Side-chain substitutions in a nanobody against a thioredoxin-like protein

The nanobody covers a surface of helices, strand and loops on a thioredoxin-like protein from Alphaproteobacteria. Most of the side chains there are aromatic or aliphatic, with arginines among them.

Target sequence: MNRIITLLALTMAFALPAAGSRAAELVMFERPGCVWCARFDAEIAPIYAKTEESRVAPLRRVDLNGPLPADLAGIDPGVFTPTFVVVKDGREIGRIRGYPGDAFFFGLLDRILSSTGSEPARL

Starting nanobody: EVQLVESGGGLVQPGRSLTLSCAASGFTISFFALGWYRQAPGKQRELVAAIQDDLTYYADSVKGRFTISRDNAKNSIYLQMNSLRPEDTALYYCAAVSFDTNRKYWGQGTQVTVSS

The two are predicted to dock like this:
């Protein structure tokens, strides 16, 4: 009795890829020369990496003068710059159109990010 | 001419409710981030509530008591204020921020006084 075939069948059962949830991203759609993109760069960008929001959704910049990245093909960047979209697993969770100032921006962002986790853990 | 006109303020007892209204003219509110701010005497103006599309934000001091809403057909923004406290006493301002230009417009304010 040749048992080699049986052993080969068992080893294939361990080739499962890890299908974990990916971190969210804060996608900033921008253009060169955008005044409000520059305002965001002055007010928020220098501090964003130190915030709790960035730990959940790191900032990713996308220049609308170039091609849309393939992994964002399902995301409509809209017509305003900046436009911020929280993306998780290729899906839009929420967006902020324009840059409405730091208080509005973080207030709206925190609301969007609260929808990416369990409500009991999020509260 | 761009205008924001607040109304609905007044003197009320603690625990009562008020509805503030803000009528916008000279622009269409659907292209704006909209908010209510308040300023108590001797304090800085603070953001109380904001709305953009269907996304809402509330300051912690008013969560569960205040509700911001809008009616695009009436070009108006509202703040429903329930369970009012003396600490809510302030001049309340409506604000609108253009998505396109980021220009901010302010109303003249409506006074809310919560007092026994």

Numbering runs sequentially along each chain rather than following an antibody scheme. At the start, binder A33, Y37, L47 and A50 gather around target F104, while binder L55 and Y57 lie farther along the same helix, between G107 and I112. Binder Q52 and D53 meet the target strand at R97, and CDR3 reaches target W36, F80, Y99 and P100.

All structures and binding effects described here, however plausible, are computed predictions rather than measurements. Each mutant carries substitutions in the binder and is built on the running best, which is initially the starting design.

1. A33→T/N102→Q is predicted to bind far more strongly than the starting design. In CDR1, threonine keeps the contact with target F104 and adds P100, plausibly filling space that alanine leaves empty. In CDR3, glutamine stays against target W36 but gives up the packing and backbone hydrogen bond with target Y99. Binder Q52 also loses contact with target L108. The gain belongs to the pair, and both substitutions are carried forward.

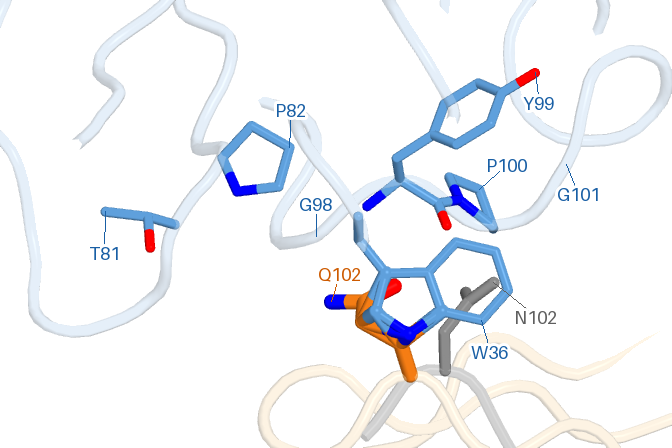
N102→Q near target W36, Y99 and P100, with the old side chain gray, the new one orange and target residues blue. The close-ups each come from a single predicted structure, whose polar contacts are dashed; only those that persist from model to model count as bonds in the text.

2. Q52→V/A95→Y underperforms the running best by a wide predicted margin. Valine in CDR2 touches target L108 but leaves I96 and R97, and cannot replace the hydrogen bond from glutamine to the R97 backbone. Tyrosine in CDR3 presses on target F104, which alanine only grazes, while binder V97 loses that ring. Binder K104 also comes close to the similarly charged target R39.

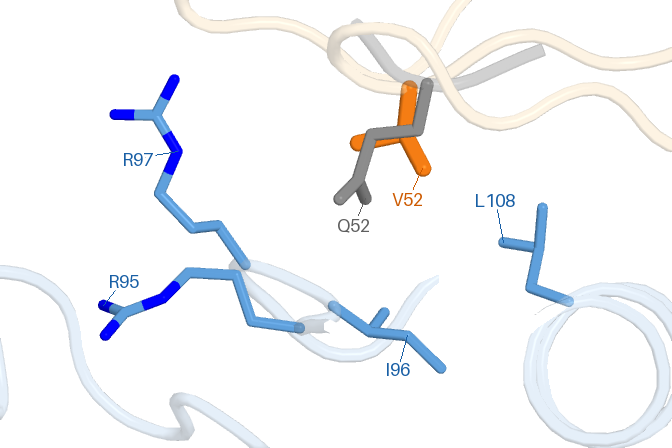
Q52→V beside target I96, R97 and L108.

3. T33→W/Q52→M amounts to a large downgrade in predicted binding. Beforehand, threonine rests on target P100 and F104, and glutamine bonds to the target strand. The mutant cannot be placed reliably, so its contacts are unknown. Crowding by tryptophan and loss of the glutamine amide are both possible causes.

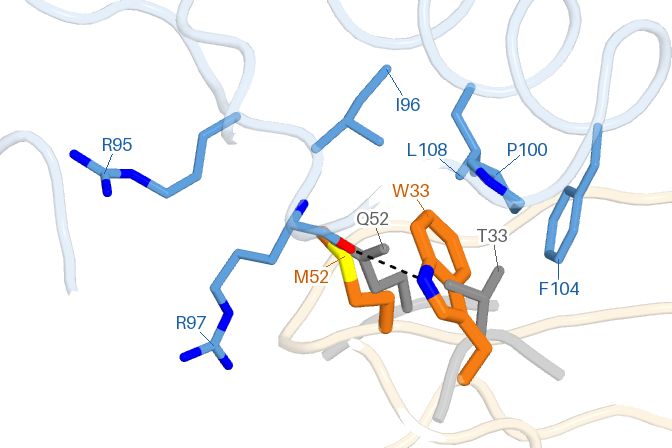
T33→W/Q52→M with target I96, R97, P100 and F104.

4. For Y57→I/D100→G, computed affinity is lower than that of the running best. Isoleucine in CDR2 touches target L108 and R111 as well as the G107 covered by tyrosine. Position 100 in CDR3 remains marginal to the interface, and binder V97 loses target F104. The wider reach of isoleucine does not explain the decline; a flat ring may suit the helix better, or glycine may loosen CDR3.

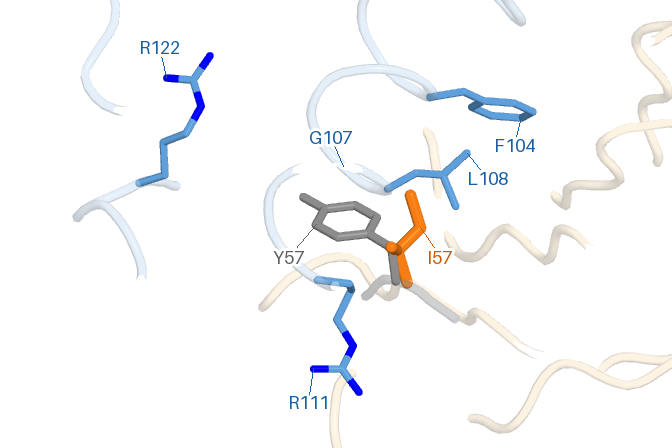
Y57→I beside target G107, L108 and R111.

5. Versus the running best, G35→L/Y57→R is predicted to bind far worse. Leucine in CDR1 meets target F104, which glycine scarcely reaches, and arginine retains the contact with target G107. The binder shifts, however, and its T33, Y37 and L47 lose target P100, F104 and A103, respectively. Added bulk at position 35 may displace these neighbours, a cost apparently not repaid by a new hydrogen bond from binder Q102 to the target Y99 backbone.

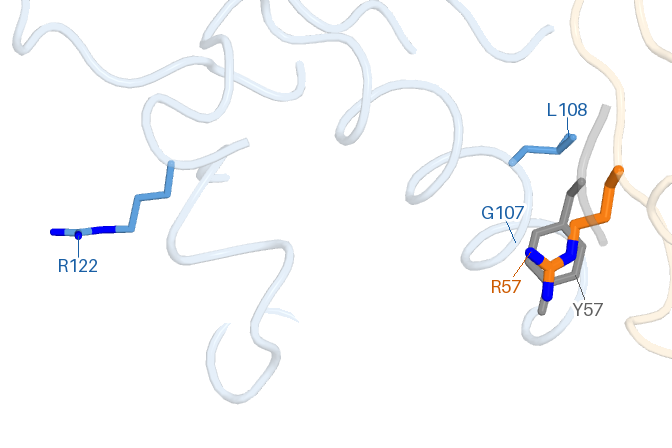
Y57→R near target G107 and L108.

6. Q52→D/A95→Y is expected to bind much more weakly than the running best. Aspartate keeps the hydrogen bond to the backbone of target R97 and forms a salt bridge with its side chain, but binder D53 loses its own bridge and the glutamine packing disappears. Tyrosine again meets target F104, and binder K104 again approaches target R39. The salt bridge thus seems merely relocated, while a possible repulsion is added.

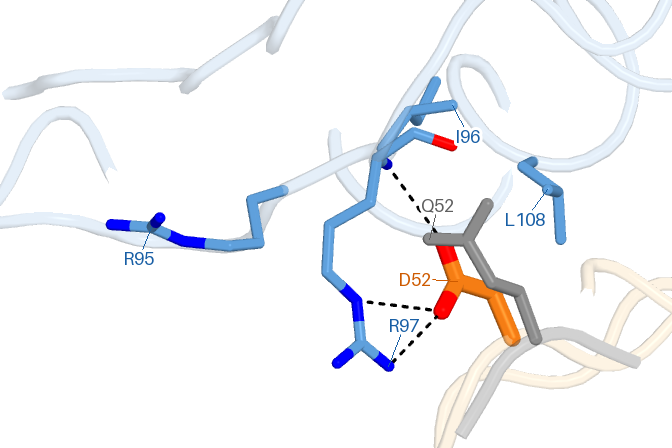
Q52→D with target R95, I96 and R97.

7. D53→G/Q102→N performs about like the running best in the prediction and is not retained. Glycine removes the CDR2 salt bridge to target R97, while asparagine touches target V35 in addition to W36. Unless the effects cancel, neither the bridge nor glutamine at 102 is essential. This hints that T33 matters more in the first mutant, although it is never tested alone.

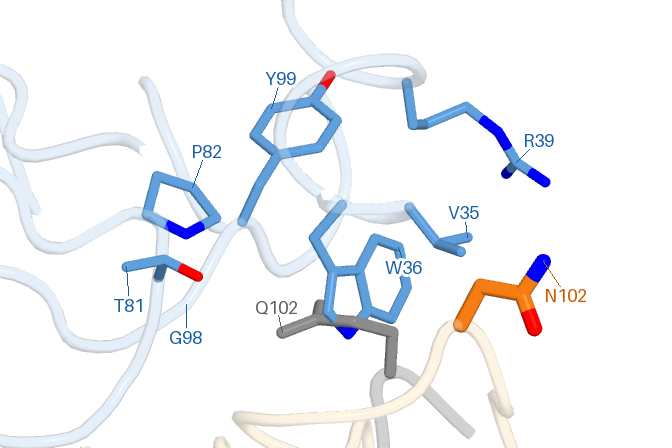
Q102→N near target V35, W36 and Y99.

8. T33→N/G35→S is a large downgrade in modelled binding. Asparagine exchanges packing against target P100 and F104 for a hydrogen bond to the target R97 backbone. Serine finds no lasting partner, and binder Y37 and V97 both lose target F104. Polar groups appear to be a poor replacement for the nonpolar enclosure of this ring.

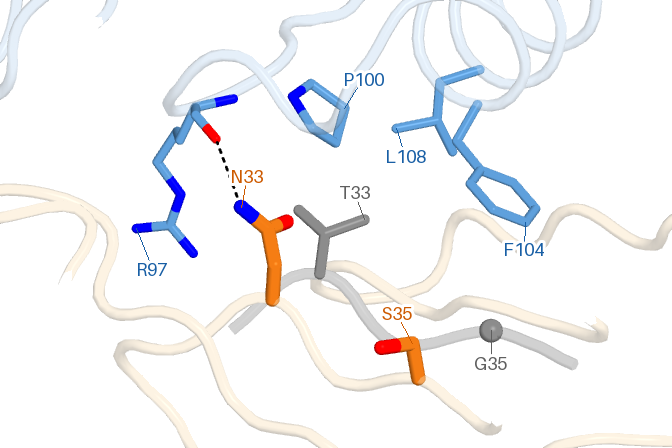
T33→N/G35→S with target R97, P100 and F104.

9. For L34→W/Q102→I, predicted affinity is far below that of the running best. Position 34 in CDR1 only brushes target F104 with either side chain, and isoleucine adds target V35 to W36. These contacts do not explain the loss. Position 34 normally points into the nanobody core, where tryptophan could disturb the fold.

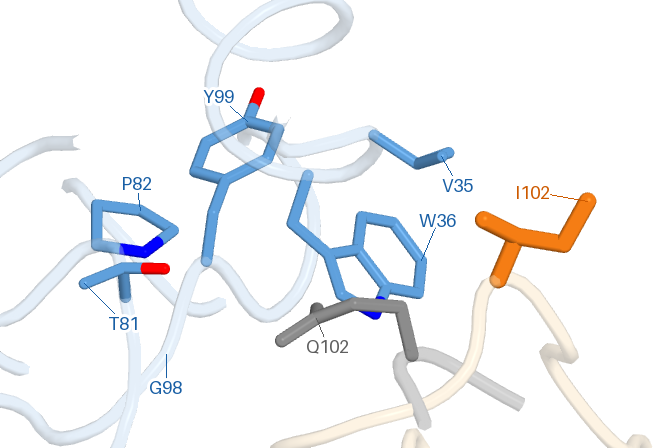
Q102→I beside target V35 and W36.

10. Versus the running best, A95→D/Q102→L is predicted to bind about equally well, and it is not carried forward. Aspartate makes fuller contact with target F104 than alanine does, leucine adds target V35 to W36, and binder S98 gains a backbone hydrogen bond to W36. The cost of placing a charge beside a nonpolar ring may offset these gains, or both positions may simply tolerate the change.

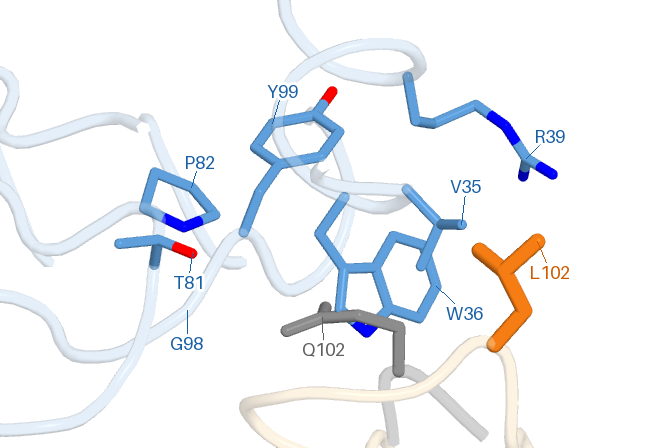
Q102→L near target V35, W36 and R39.

11. G35→K/Q52→E is computed to bind far more weakly than the running best. No dependable arrangement of the complex emerges. Lysine introduces a long, charged side chain where glycine lies just beside target F104, and glutamate lacks the amide donor with which glutamine may bond to the target R97 backbone. Either could be disruptive.

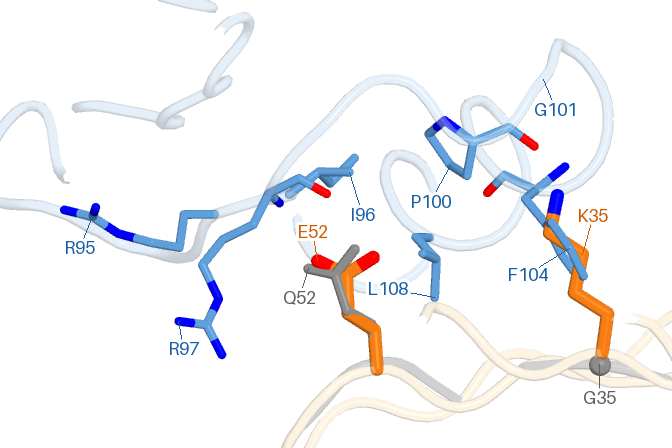
G35→K/Q52→E laid onto the earlier design's pose, with target I96, R97 and F104.

12. A50→R/V97→A falls far short of the running best in predicted binding. The original residues, in CDR2 and CDR3, both touch target F104, and valine also meets target P100. The mutant's position on the target is uncertain, but arginine plausibly crowds one side of the ring while alanine withdraws support from another.

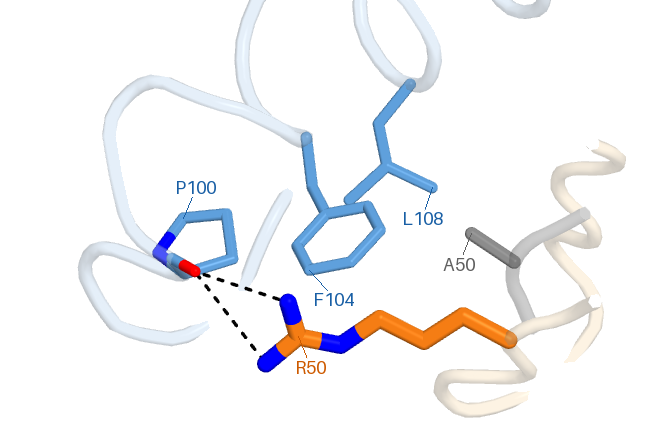
A50→R with target P100, F104 and L108.

13. Q52→D/Q102→W represents a severe downgrade in expected binding. The glutamines it replaces contact the target strand and target W36, respectively, and the new contacts cannot be assigned with confidence. Aspartate may be too short to lie along the strand, and tryptophan may be too large for a site that accepts asparagine or leucine.

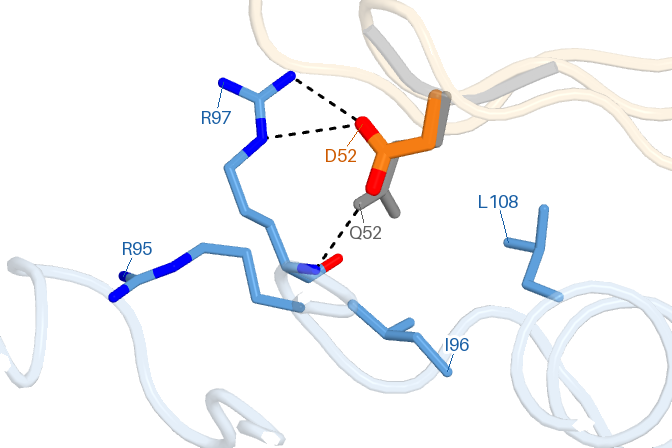
Q52→D near target I96, R97 and L108.

14. For Q52→D/V97→F, modelled affinity is much lower than that of the running best. Again there is no trustworthy pose. Phenylalanine may overfill the space that valine occupies against target P100 and F104, but every mutant carrying D52 fares badly, so the harm cannot be assigned to position 97.

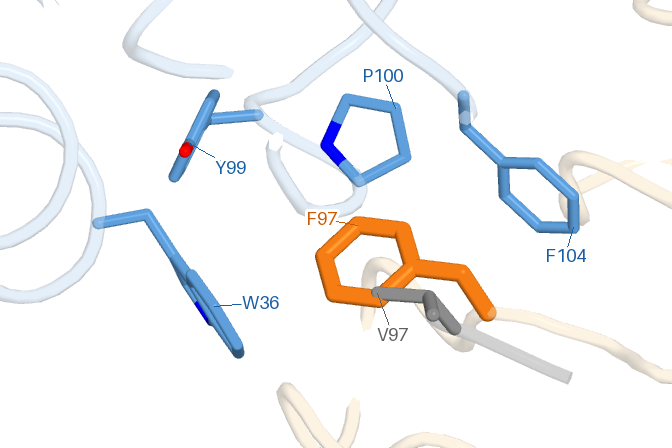
V97→F with target W36, P100 and F104.

15. Versus the running best, L55→D/F99→Q is expected to bind far worse. Leucine in CDR2 lies against target L108, R111 and I112, and phenylalanine in CDR3 against target F80 and R97. Their polar replacements yield no well-defined complex, which suggests that these sites need nonpolar surface despite the arginines.

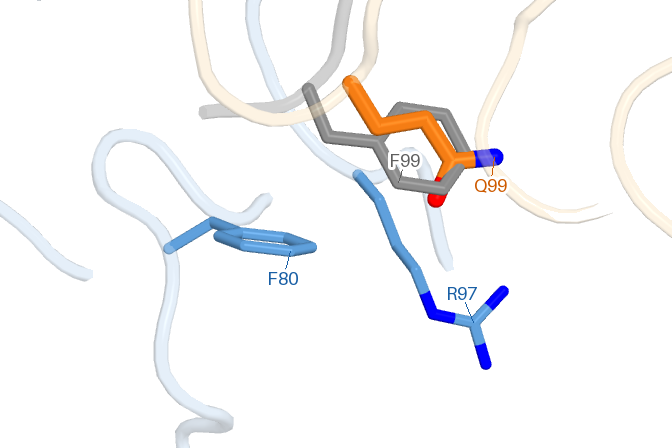
F99→Q beside target F80 and R97.

16. L55→N/V97→I is predicted to bind much more weakly than the running best. Asparagine retains target I112 but loses L108 and R111, although binder Q52 now reaches L108. Isoleucine contacts target P100 and F104 just as valine does. Reduced coverage of the helix is the more evident explanation, though the extra bulk at position 97 may contribute.

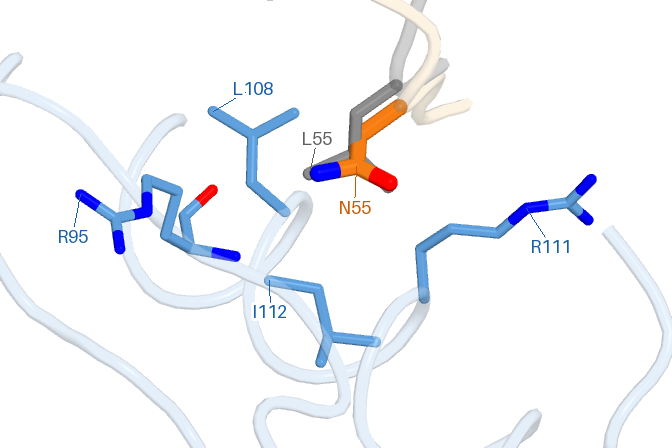
L55→N near target L108, R111 and I112.

17. T33→Y/A50→V greatly underperforms the running best in computed binding. Tyrosine keeps target P100 and F104, adds I96, R97 and L108, and bonds to the R97 backbone. Valine extends from target F104 to L108, and binder Q52 and T56 gain hydrogen bonds to target R95 and R111, respectively. The richer contacts do not account for the result; the larger side chains may fit only with strain.

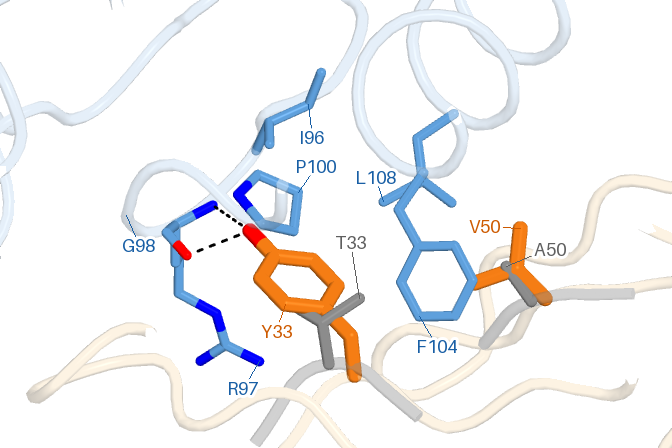
T33→Y/A50→V with target R97, P100, F104 and L108.

18. Y57→W/F99→M is an upgrade in predicted binding, and both substitutions are kept. Tryptophan covers target G107, as tyrosine does, and extends to R111, with which binder T56 gains a backbone hydrogen bond. Methionine preserves the contacts of phenylalanine with target F80 and R97. A broad ring plausibly suits the flat surface that glycine leaves on a helix, but a better fit by the flexible methionine could also contribute.

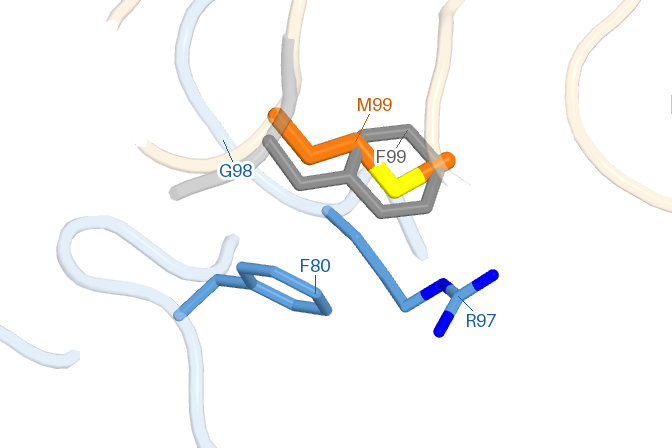
F99→M beside target F80, R97 and G98.

The best design overall is A33→T/Y57→W/F99→M/N102→Q, which is predicted to bind far better than the starting nanobody and has a confidently modelled interface.

Final sequence: EVQLVESGGGLVQPGRSLTLSCAASGFTISFFTLGWYRQAPGKQRELVAAIQDDLTWYADSVKGRFTISRDNAKNSIYLQMNSLRPEDTALYYCAAVSMDTQRKYWGQGTQVTVSS

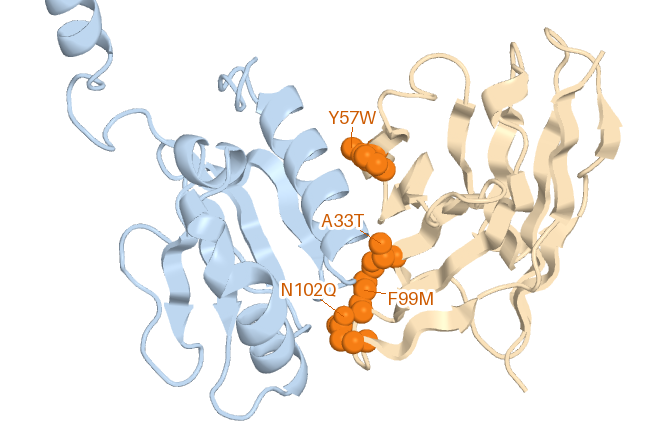
The whole final complex, with the target pale blue, the binder pale orange and the side chains that differ from the start as orange spheres.

The predictions favor a close, largely nonpolar enclosure of target F104, formed by binder T33, Y37, L47, A50 and V97, with glycine left at 35. Along the target helix they favor leucine at binder position 55 and a broad aromatic ring at 57. At the strand they favor binder Q52, which combines packing with a hydrogen bond to the target backbone; every mutant replacing it fares far worse, although always alongside another substitution. Binder position 99 appears to need a hydrophobic side chain, such as methionine or phenylalanine, against target F80 and R97. The salt bridge from binder D53 seems less important, and position 102 accommodates glutamine, asparagine or leucine beside target W36.

Because the substitutions come in pairs, these preferences remain inferences. The predictions argue against bulky or charged residues at binder positions 33, 35 and 50, against polar replacements at 55 and 99, and against pursuing extra contacts at the expense of the fit around target F104.